# Substitutions in a nanobody designed against ComGF

The target was competence protein ComGF from Facklamia.

Target sequence: MNKNRLENHKWQTKLNEALIYQVVFEDEVAFFQLNEENFLEKAQQNLKPTSLEVSDLLTEHKEQLNFTARYHIEGNHINLIQSIHTAKQYEISFEGPKVTLISADGSEIVLERVKR

Starting nanobody (VHH), numbered sequentially along the chain: QVQLVESGGGLVQPGGSLRLSCVDSRSINDNSILNWYRQAPGKERELVAALLIYGFELYADSVKGRFTISRDNAKNTVYLQMRDLKPEDTAVYYCNLADFDGRTRAPWGQGTQVTVSS

Predicted structure:
Amino acid sequence: MNKNRLENHKWQTKLNEALIYQVVFEDEVAFFQLNEENFLEKAQQNLKPTSLEVSDLLTEHKEQLNFTARYHIEGNHINLIQSIHTAKQYEISFEGPKVTLISADGSEIVLERVKR
Amino acid sequence: QVQLVESGGGLVQPGGSLRLSCVDSRSINDNSILNWYRQAPGKERELVAALLIYGFELYADSVKGRFTISRDNAKNTVYLQMRDLKPEDTAVYYCNLADFDGRTRAPWGQGTQVTVSS
């Protein structure tokens, strides 16, 4: 039930309005892909409006700006495993088109279902 | 549990200044994304300022040139320095930390009220 609900949709999560990710759960891999066009647009609004550093950031750090994690779902829990040092368990909470993944330390990933 | 505590709000006249502070029990580091949001009555919460990875600063157009975000890692504290305040800046201000490595966000705190009025 929870597995199919996560895997059957495309999701969006935000760290802020410049750092917006699309998220897909497929074949035990979660893909977090940065919306690069939005990031460039929002980052160009800083106090240094002609900074080539924003464009260089995307070019030099593209692989670090996106990430993947393996996932395993058991009941109401999901384990996200990025590496042996980055593995964390979350409780899954569904609220309509929103899913919140909540860890024991209170940190969370908020997923909003992407409409068409 | 992780908890953010915002402070430094108050009543100020137009053109005045305030400095907001936010203390988080978690360590602040270079991979922390530091956000200040505000919410006026009847409006959606909006991003006001952010300190991104590699020290990039982001500001909403309505506050650019008047507000400055900064941090003091030794004190686990984020600041929002507000100058030339306007009645339109009246809102509850919230800080929110995000962890770039895990793509996680902290829960919202209670916020601090800023009121700009003659």

Every structure and binding outcome below was computed by a predictive model, and none was measured experimentally.

## 1. Tyr54His and Leu58Phe

Compared with the starting design, the mutant carrying Tyr54His and Leu58Phe, both in CDR2, was predicted to bind far worse. The binder's Tyr54 had rested against target Leu57 and His61, hydrogen-bonding to the latter, and its Leu58 had lain against target Lys42. The mutant could not be placed reliably on the target, so no new contacts were available to explain the loss. The starting design was kept.

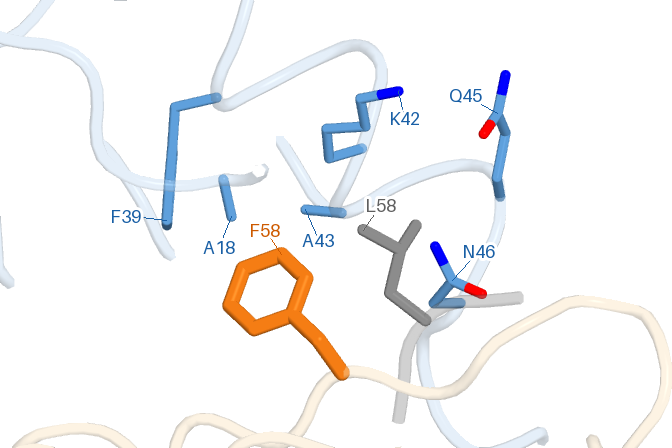
Leu58Phe near target Phe39, Lys42 and Asn46, with the old side chain in gray, the new one in orange and target residues in blue. Here and below, any dashes link polar atoms that lie close in one sampled model; the description keeps to bonds found in a majority of the models.

## 2. Leu52Tyr and Asp101Asn

For Leu52Tyr in CDR2 with Asp101Asn in CDR3, the predicted effect was strongly unfavorable. The binder's Leu52 had only grazed target Asn16, Ala18, Leu19 and Phe39, and its Asp101 had grazed target Gln82. No dependable binding geometry emerged, and such light contacts did not explain why. Both substitutions were dropped.

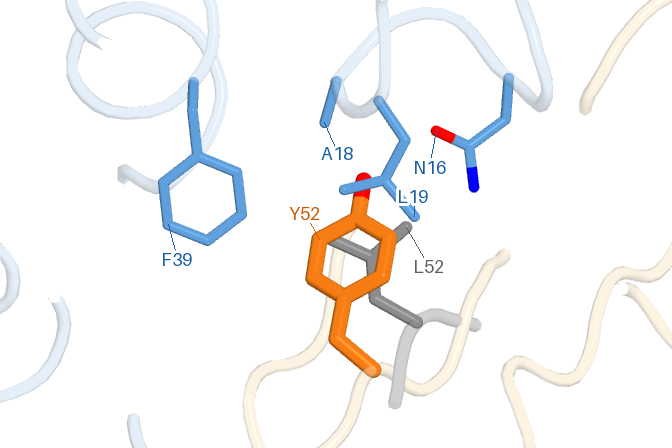
Leu52Tyr beside target Asn16, Ala18, Leu19 and Phe39.

## 3. Ala50Pro, Phe56Trp and Phe100Leu

The mutant with Ala50Pro, Phe56Trp and Phe100Leu was predicted to bind much less tightly than the starting design. In CDR2, Ala50 had brushed target Asn16 and Phe56 had covered target Val54 and Leu57; in CDR3, Phe100 had met target Leu65. The mutant's placement was uncertain. Proline might have distorted the backbone, or tryptophan crowded its site, but neither was tested alone. The starting design stayed.

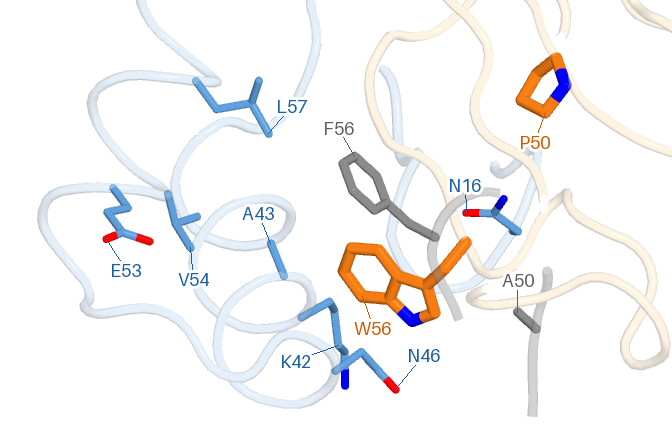
Phe56Trp and Ala50Pro with target Asn16, Val54 and Leu57.

## 4. Phe100Leu and Gly102Thr

With Phe100Leu and Gly102Thr in CDR3, the binder was predicted to hold the target far more tightly. Leu100 gave up the phenylalanine's contact with target Leu65 and lightly touched target Leu15, Tyr21 and Gln64. Like the glycine, Thr102 skimmed target Phe67 and Ile109, but it also reached Gln82, Lys88 and Tyr90. Elsewhere, binder Leu52 settled against target Phe39, and binder Tyr54 hydrogen-bonded to target Gln64.

Threonine restricts a backbone more than glycine does, so the pair may have steadied the loop and reseated the binder. This became the best design so far, showing that Phe100Leu, also in mutant 3, was not harmful in every combination.

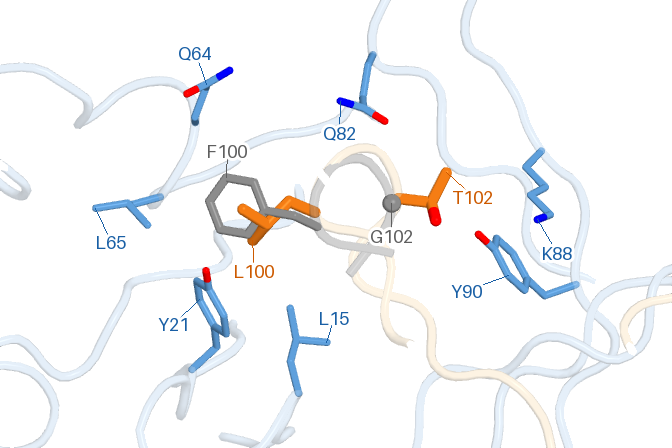
Phe100Leu and Gly102Thr among target Leu15, Tyr21, Leu65, Gln82 and Tyr90.

## 5. Ala98Ile, Thr102Ser and Arg103Phe

Ala98Ile, Thr102Ser and Arg103Phe, all in CDR3, were expected to weaken binding greatly. Ala98 had sat against target Leu15, and Thr102 had made only glancing contacts. Arg103 had lain along target Tyr21, Phe32 and Phe67, hydrogen-bonding to Tyr21 and the backbone of Gln64, Leu65 and Asn66. The mutant had no trustworthy pose. Added bulk at 98 or a rigid ring at 103 may have fitted poorly, and none of the three was kept.

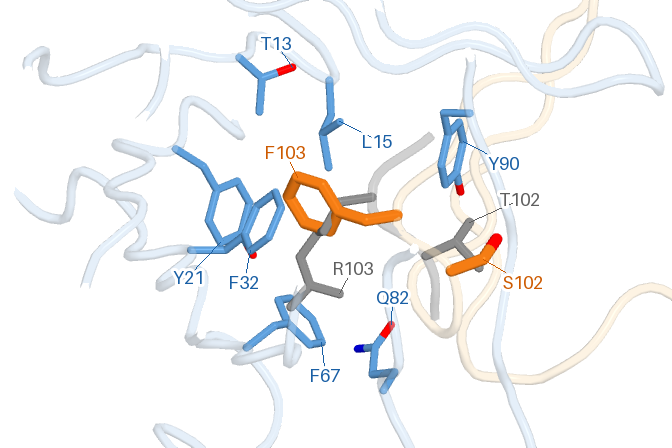
Arg103Phe and Thr102Ser near target Tyr21, Phe32, Phe67 and Tyr90.

## 6. Glu57Val and Leu100Thr

Against the best design so far, Glu57Val with Leu100Thr was predicted to be worse. Glu57 in CDR2 had formed a salt bridge with target Lys48 and a backbone hydrogen bond to target Asn46, whereas Val57 merely leaned on Asn46. Thr100 lost a faint contact with target Tyr21. Binder Leu52, Tyr54 and Phe56 gained some packing, which apparently did not compensate. Losing the charge pair was a plausible cause, and the mutant was discarded.

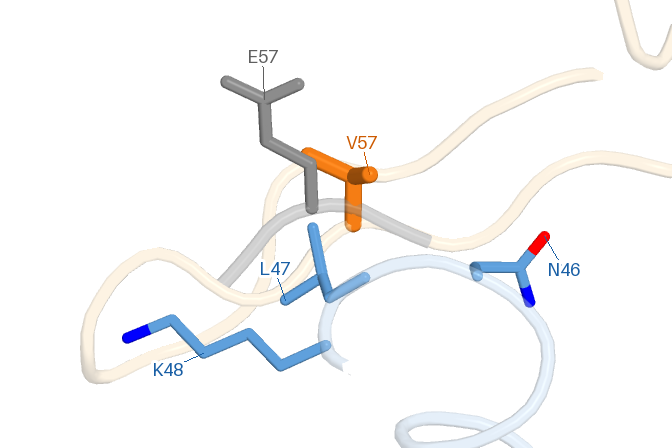
Glu57Val beside target Asn46, Leu47 and Lys48.

## 7. Ala50Ser, Phe56Leu and Arg105His

The prediction for Ala50Ser, Phe56Leu and Arg105His was unfavorable. Ser50 added a hydrogen bond to target Asn16. Leu56 kept target Leu57 and reached Leu47, but lost the ring's contacts with target Leu52 and Val54. In CDR3, His105 retained the backbone bond to target Glu108 but left Leu15. The binder's framework Tyr37 also lost its hydrogen bond to target Glu17. These losses seemed to outweigh the new bond, and the mutant was not kept.

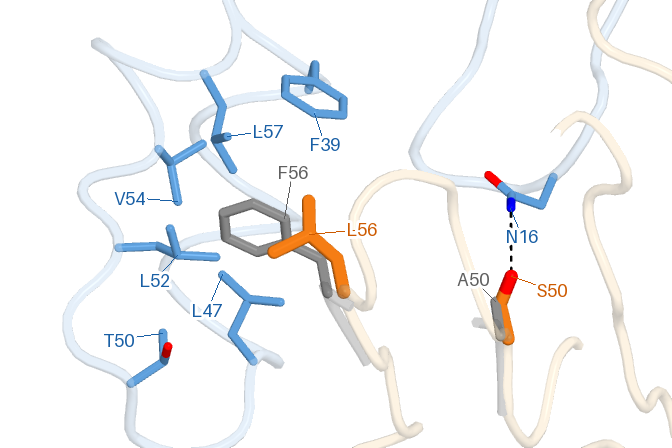
Phe56Leu and Ala50Ser with target Asn16, Leu47, Leu52, Val54 and Leu57.

## 8. Leu52Pro and Leu58Ile

The Leu52Pro and Leu58Ile mutant was predicted to bind about as tightly as the best design so far. Pro52 abandoned target Leu19 and Phe39 and just brushed Asn16. Ile58 traded target Lys42 and Ala43 for Ala18 while keeping Asn46, and binder Phe56 picked up Ala43. The packing of binder Leu52 thus appeared dispensable or replaceable. Neither substitution was adopted.

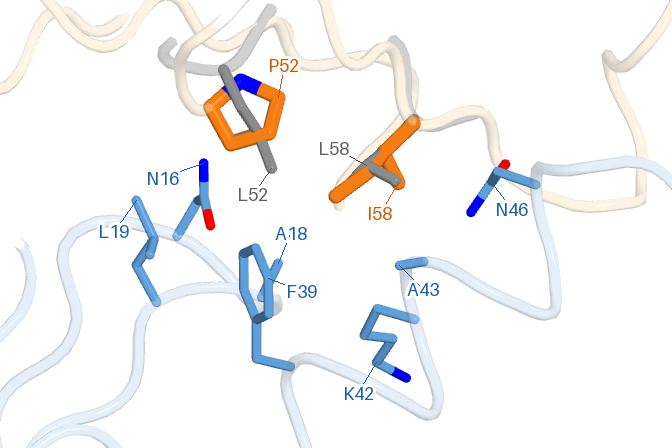
Leu58Ile and Leu52Pro among target Ala18, Leu19, Phe39, Lys42 and Asn46.

## 9. Leu58Phe and Arg103Met

Leu58Phe together with Arg103Met gave tighter predicted binding. Phe58 kept target Lys42 but lost Ala43 and Asn46. Met103 gave up the arginine's hydrogen bonds and nestled among target Leu15, Tyr21, Phe32 and Phe67. Methionine is long and flexible like arginine but uncharged, so it may have filled this hydrophobic pocket without the cost of burying a charge. The two substitutions could not be credited separately, and both entered the best design so far.

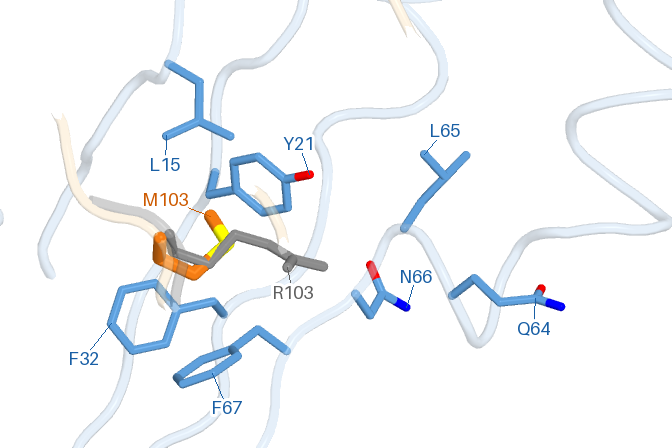
Arg103Met against target Leu15, Tyr21, Phe32 and Phe67.

## 10. Ile53Phe, Phe58Tyr and Tyr59Arg

Ile53Phe, Phe58Tyr and Tyr59Arg, all in CDR2, were expected to make binding neither stronger nor weaker. Phe53 kept target Leu65 and extended to Leu19 and Phe39. Tyr58 still met target Lys42, and Arg59 exchanged a faint contact with target Asn46 for one with Gln44. The wider hydrophobic contact brought no net gain, and the mutant was set aside.

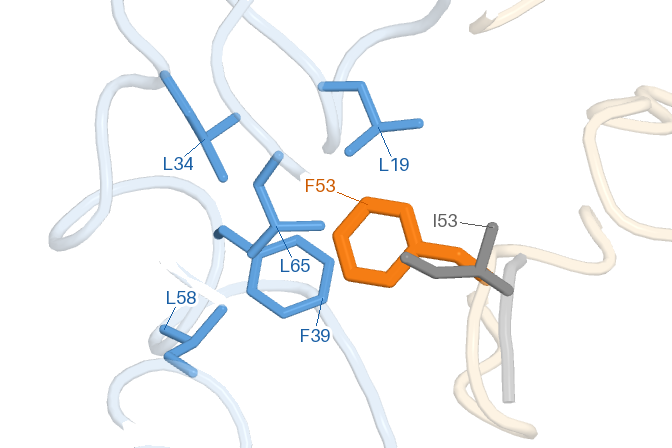
Ile53Phe near target Leu19, Phe39 and Leu65.

## 11. Tyr54His, Asp101Gly and Ala106Ser

Relative to the best design so far, Tyr54His with Asp101Gly and Ala106Ser was predicted to be better. Tyr54 had been resting on target His61; His54 also met target Leu52 and Leu57 and hydrogen-bonded to Gln64. Gly101 lost a backbone hydrogen bond to target Gln82, and CDR3 position 106 made no lasting contact before or after. Binder Asn31, Tyr37 and Ile53 gained contacts with target Gln64, Glu17 and Leu57, respectively.

The smaller polar ring may have let CDR2 sit closer, or glycine may have relaxed CDR3. All three were carried forward. The design now held both substitutions from mutant 1, so their effect evidently depended on the surrounding sequence.

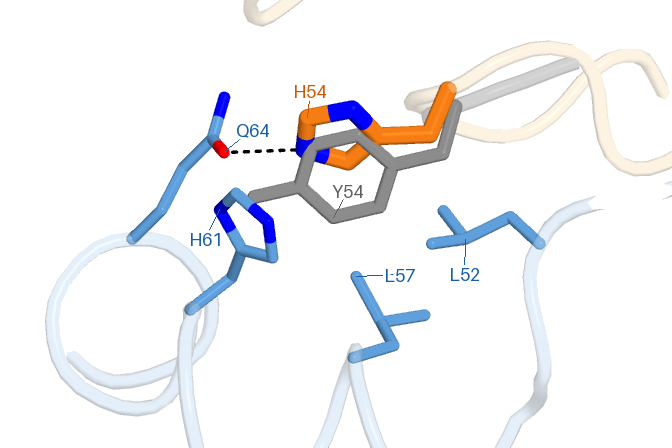
Tyr54His among target Leu52, Leu57, His61 and Gln64.

## 12. Leu34Tyr and Phe56Tyr

For Leu34Tyr with Phe56Tyr, the predicted effect was neutral. Neither residue at CDR1 position 34 engaged the target steadily. Tyr56 kept target Leu47, Leu52 and Leu57, lost Thr50 and Val54, and hydrogen-bonded to the backbone of Glu53. Binder Ile33 slipped off target Leu19. The polar gain may have balanced the lost packing, and the mutant was not adopted.

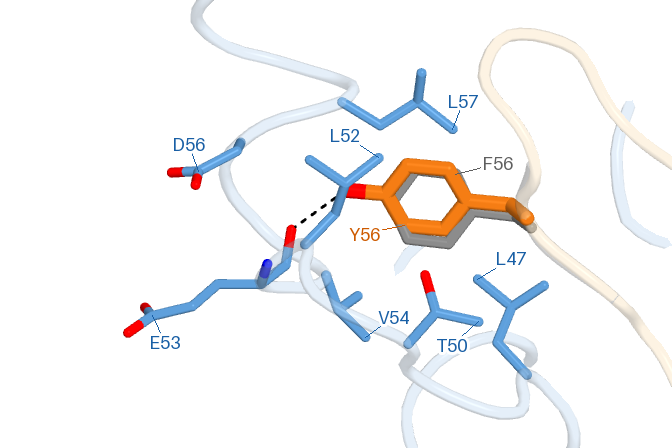
Phe56Tyr beside target Leu47, Leu52, Glu53 and Leu57.

## 13. Asn35Asp, Phe56Tyr and Pro107Gln

The mutant with Asn35Asp, Phe56Tyr and Pro107Gln was predicted to bind less tightly than the best design so far. Tyr56 behaved as before, and Gln107 in CDR3 kept the proline's contact with target Gly106. Asp35 in CDR1 retained target Asn16 but lost the hydrogen bond to the backbone of Leu15, and binder Tyr37 let go of target Glu17. Aspartate lacks asparagine's hydrogen-bond donor and could repel Glu17, making it the likeliest cause, though it was not isolated. The mutant was dropped.

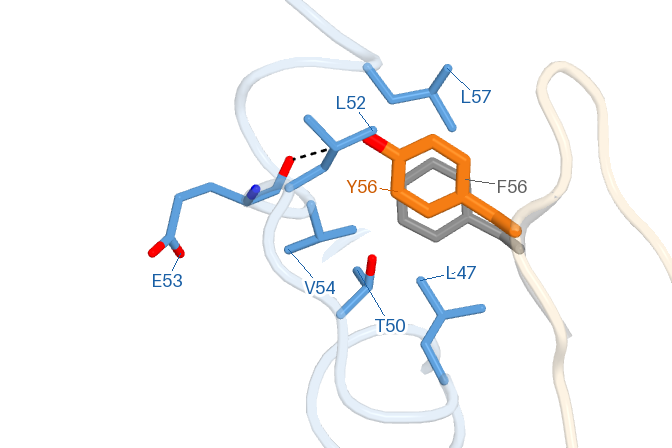
Phe56Tyr with target Leu47, Thr50, Leu52, Glu53, Val54 and Leu57.

## 14. Phe58Ile and Met103Ser

With Phe58Ile and Met103Ser, the binder was predicted to hold the target far more loosely. The whole pose shifted. Ser103 left the methionine's pocket for target Ala43 and Asn46, while position 58 moved from target Asn46 and Leu47 to Leu65 and Phe67. Since Ile58 had been tolerated in mutant 8, the more probable explanation was that small, polar serine could not anchor CDR3. Neither substitution was kept.

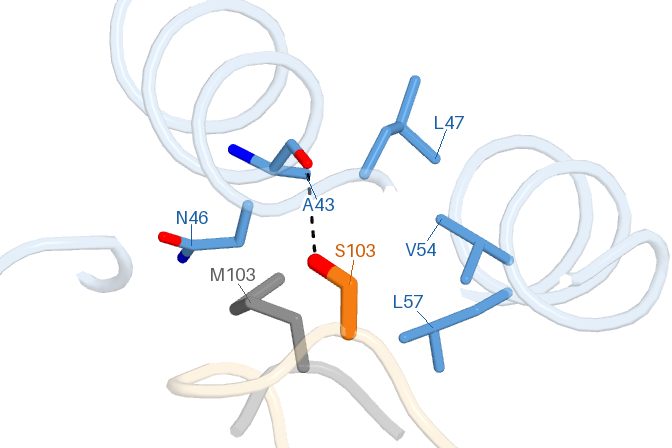
Met103Ser near target Ala43, Asn46 and Leu47, with the old binder laid onto the new pose.

## 15. Phe58Thr and Arg105His

Phe58Thr and Arg105His were expected to make binding much weaker. Thr58 replaced the ring's packing against target Asn46 and Leu47 with a hydrogen bond to the backbone of Lys42. His105 still bonded to the backbone of target Glu108 and reached Val110, but again left Leu15. Binder Val2, Tyr37 and Glu57 also lost contacts. Reduced hydrophobic cover at either position could have contributed, and the mutant was discarded.

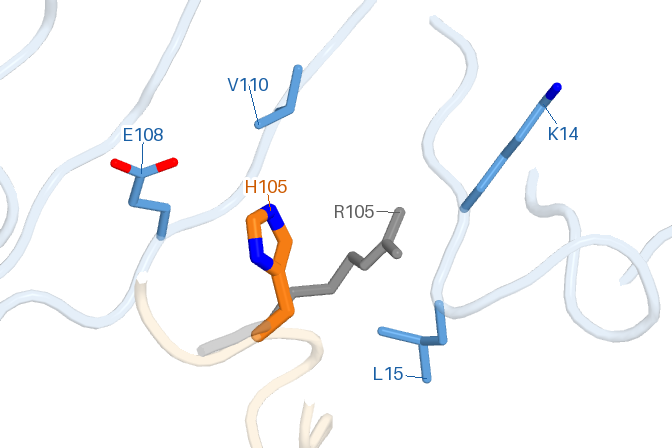
Arg105His beside target Lys14, Leu15, Glu108 and Val110.

## 16. Tyr59Ala and Leu100Ile

Compared with the best design so far, Tyr59Ala with Leu100Ile was predicted to be equivalent. Ala59 preserved the hydrogen bonds to target Asn46, which used the binder's backbone and needed no ring. Ile100 met target Leu15 and Leu65 as leucine had. Binder Asn31, Ile53 and Thr104 lost contacts at no evident cost. The design stayed unchanged.

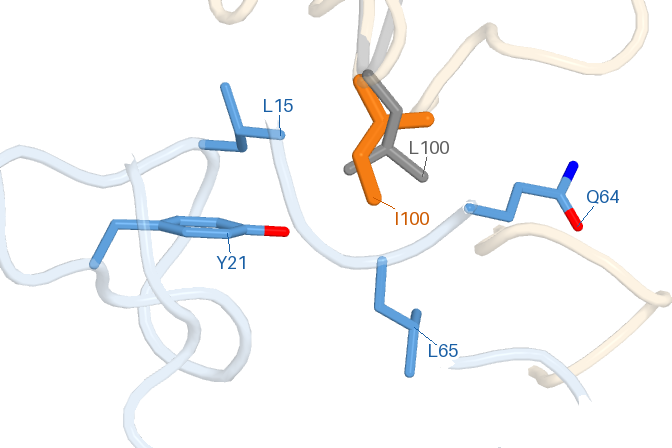
Leu100Ile among target Leu15, Tyr21, Gln64 and Leu65.

## 17. Phe56Tyr and Tyr59Phe

The prediction for Phe56Tyr with Tyr59Phe was neutral. Tyr56 again bonded to the backbone of target Glu53, keeping only Leu52 and Leu57 of its packing partners. Phe59 lost the backbone bonds to target Asn46 and leaned on Lys48, while binder Asp61 gained a backbone bond to Asn46. Contacts seemed to have been redistributed with little net effect, and neither substitution was taken up.

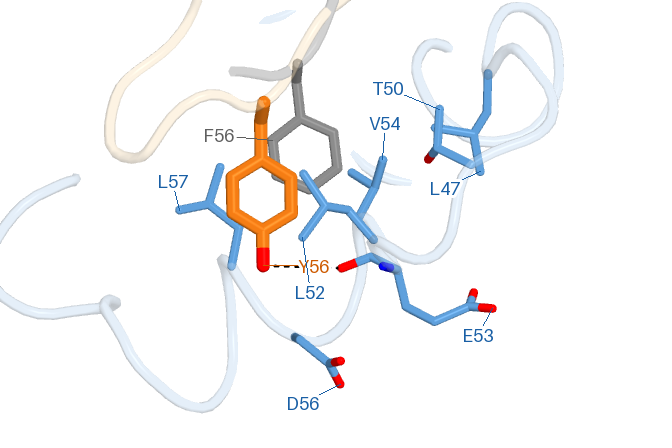
Phe56Tyr near target Leu52, Glu53, Val54 and Leu57.

## 18. Gly101Asp and Met103Phe

The Gly101Asp and Met103Phe mutant was predicted to bind far less tightly than the best design so far. Like the glycine, Asp101 only skimmed target Phe67 and Gln82. Phe103 kept the methionine's partners and added target Thr13, so the contacts did not explain the decline. Phe103 had also appeared in mutant 5, suggesting that a rigid ring suited the pocket poorly, although restoring aspartate may have contributed. The mutant was dropped.

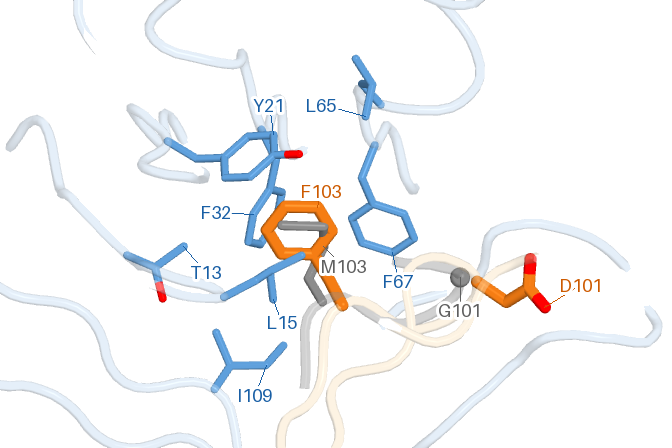
Met103Phe and Gly101Asp with target Thr13, Leu15, Tyr21, Phe32 and Phe67.

## The final design

Mutant 11 was the best overall. It carried Tyr54His, Leu58Phe, Phe100Leu, Asp101Gly, Gly102Thr, Arg103Met and Ala106Ser, had a confidently modelled interface, and was predicted to bind far better than the starting design.

Final sequence: QVQLVESGGGLVQPGGSLRLSCVDSRSINDNSILNWYRQAPGKERELVAALLIHGFEFYADSVKGRFTISRDNAKNTVYLQMRDLKPEDTAVYYCNLADLGTMTRSPWGQGTQVTVSS

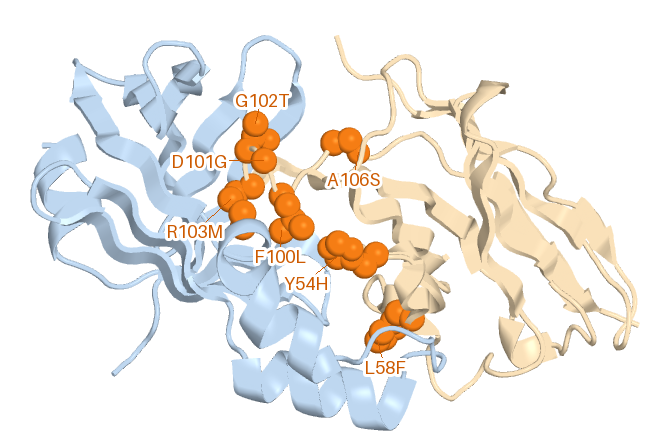
The final complex, with the target in pale blue, the binder in pale orange and the side chains that differ from the start as orange spheres.

## What the target wants from a binder

Because substitutions always came in groups, these preferences are inferences. In CDR3, the predictions favored a long, flexible, hydrophobic side chain at 103, methionine, for the pocket of target Leu15, Tyr21, Phe32 and Phe67. They favored leucine or isoleucine at 100 against target Leu15 and Leu65, followed by glycine at 101 and threonine at 102. Arg105 covered target Leu15 and paired its backbone with Glu108, beside which binder Thr104 met target Tyr90 and Ile109.

In CDR2, they favored histidine at 54 near target His61 and Gln64, phenylalanine or tyrosine at 56 over target Leu52 and Leu57, glutamate at 57 opposite target Lys48, and a sizeable, largely hydrophobic residue at 58. Position 59 tolerated varied side chains. Binder Asn35 and Tyr37 supplied hydrogen bonds to target Leu15, Asn16 and Glu17 that appeared worth preserving.

The predictions argued against combinations that put serine or phenylalanine at binder position 103, aspartate at 35, leucine or tryptophan at 56, valine at 57, threonine at 58 or histidine at 105. They did not reward a new hydrogen bond that came at the expense of hydrophobic packing.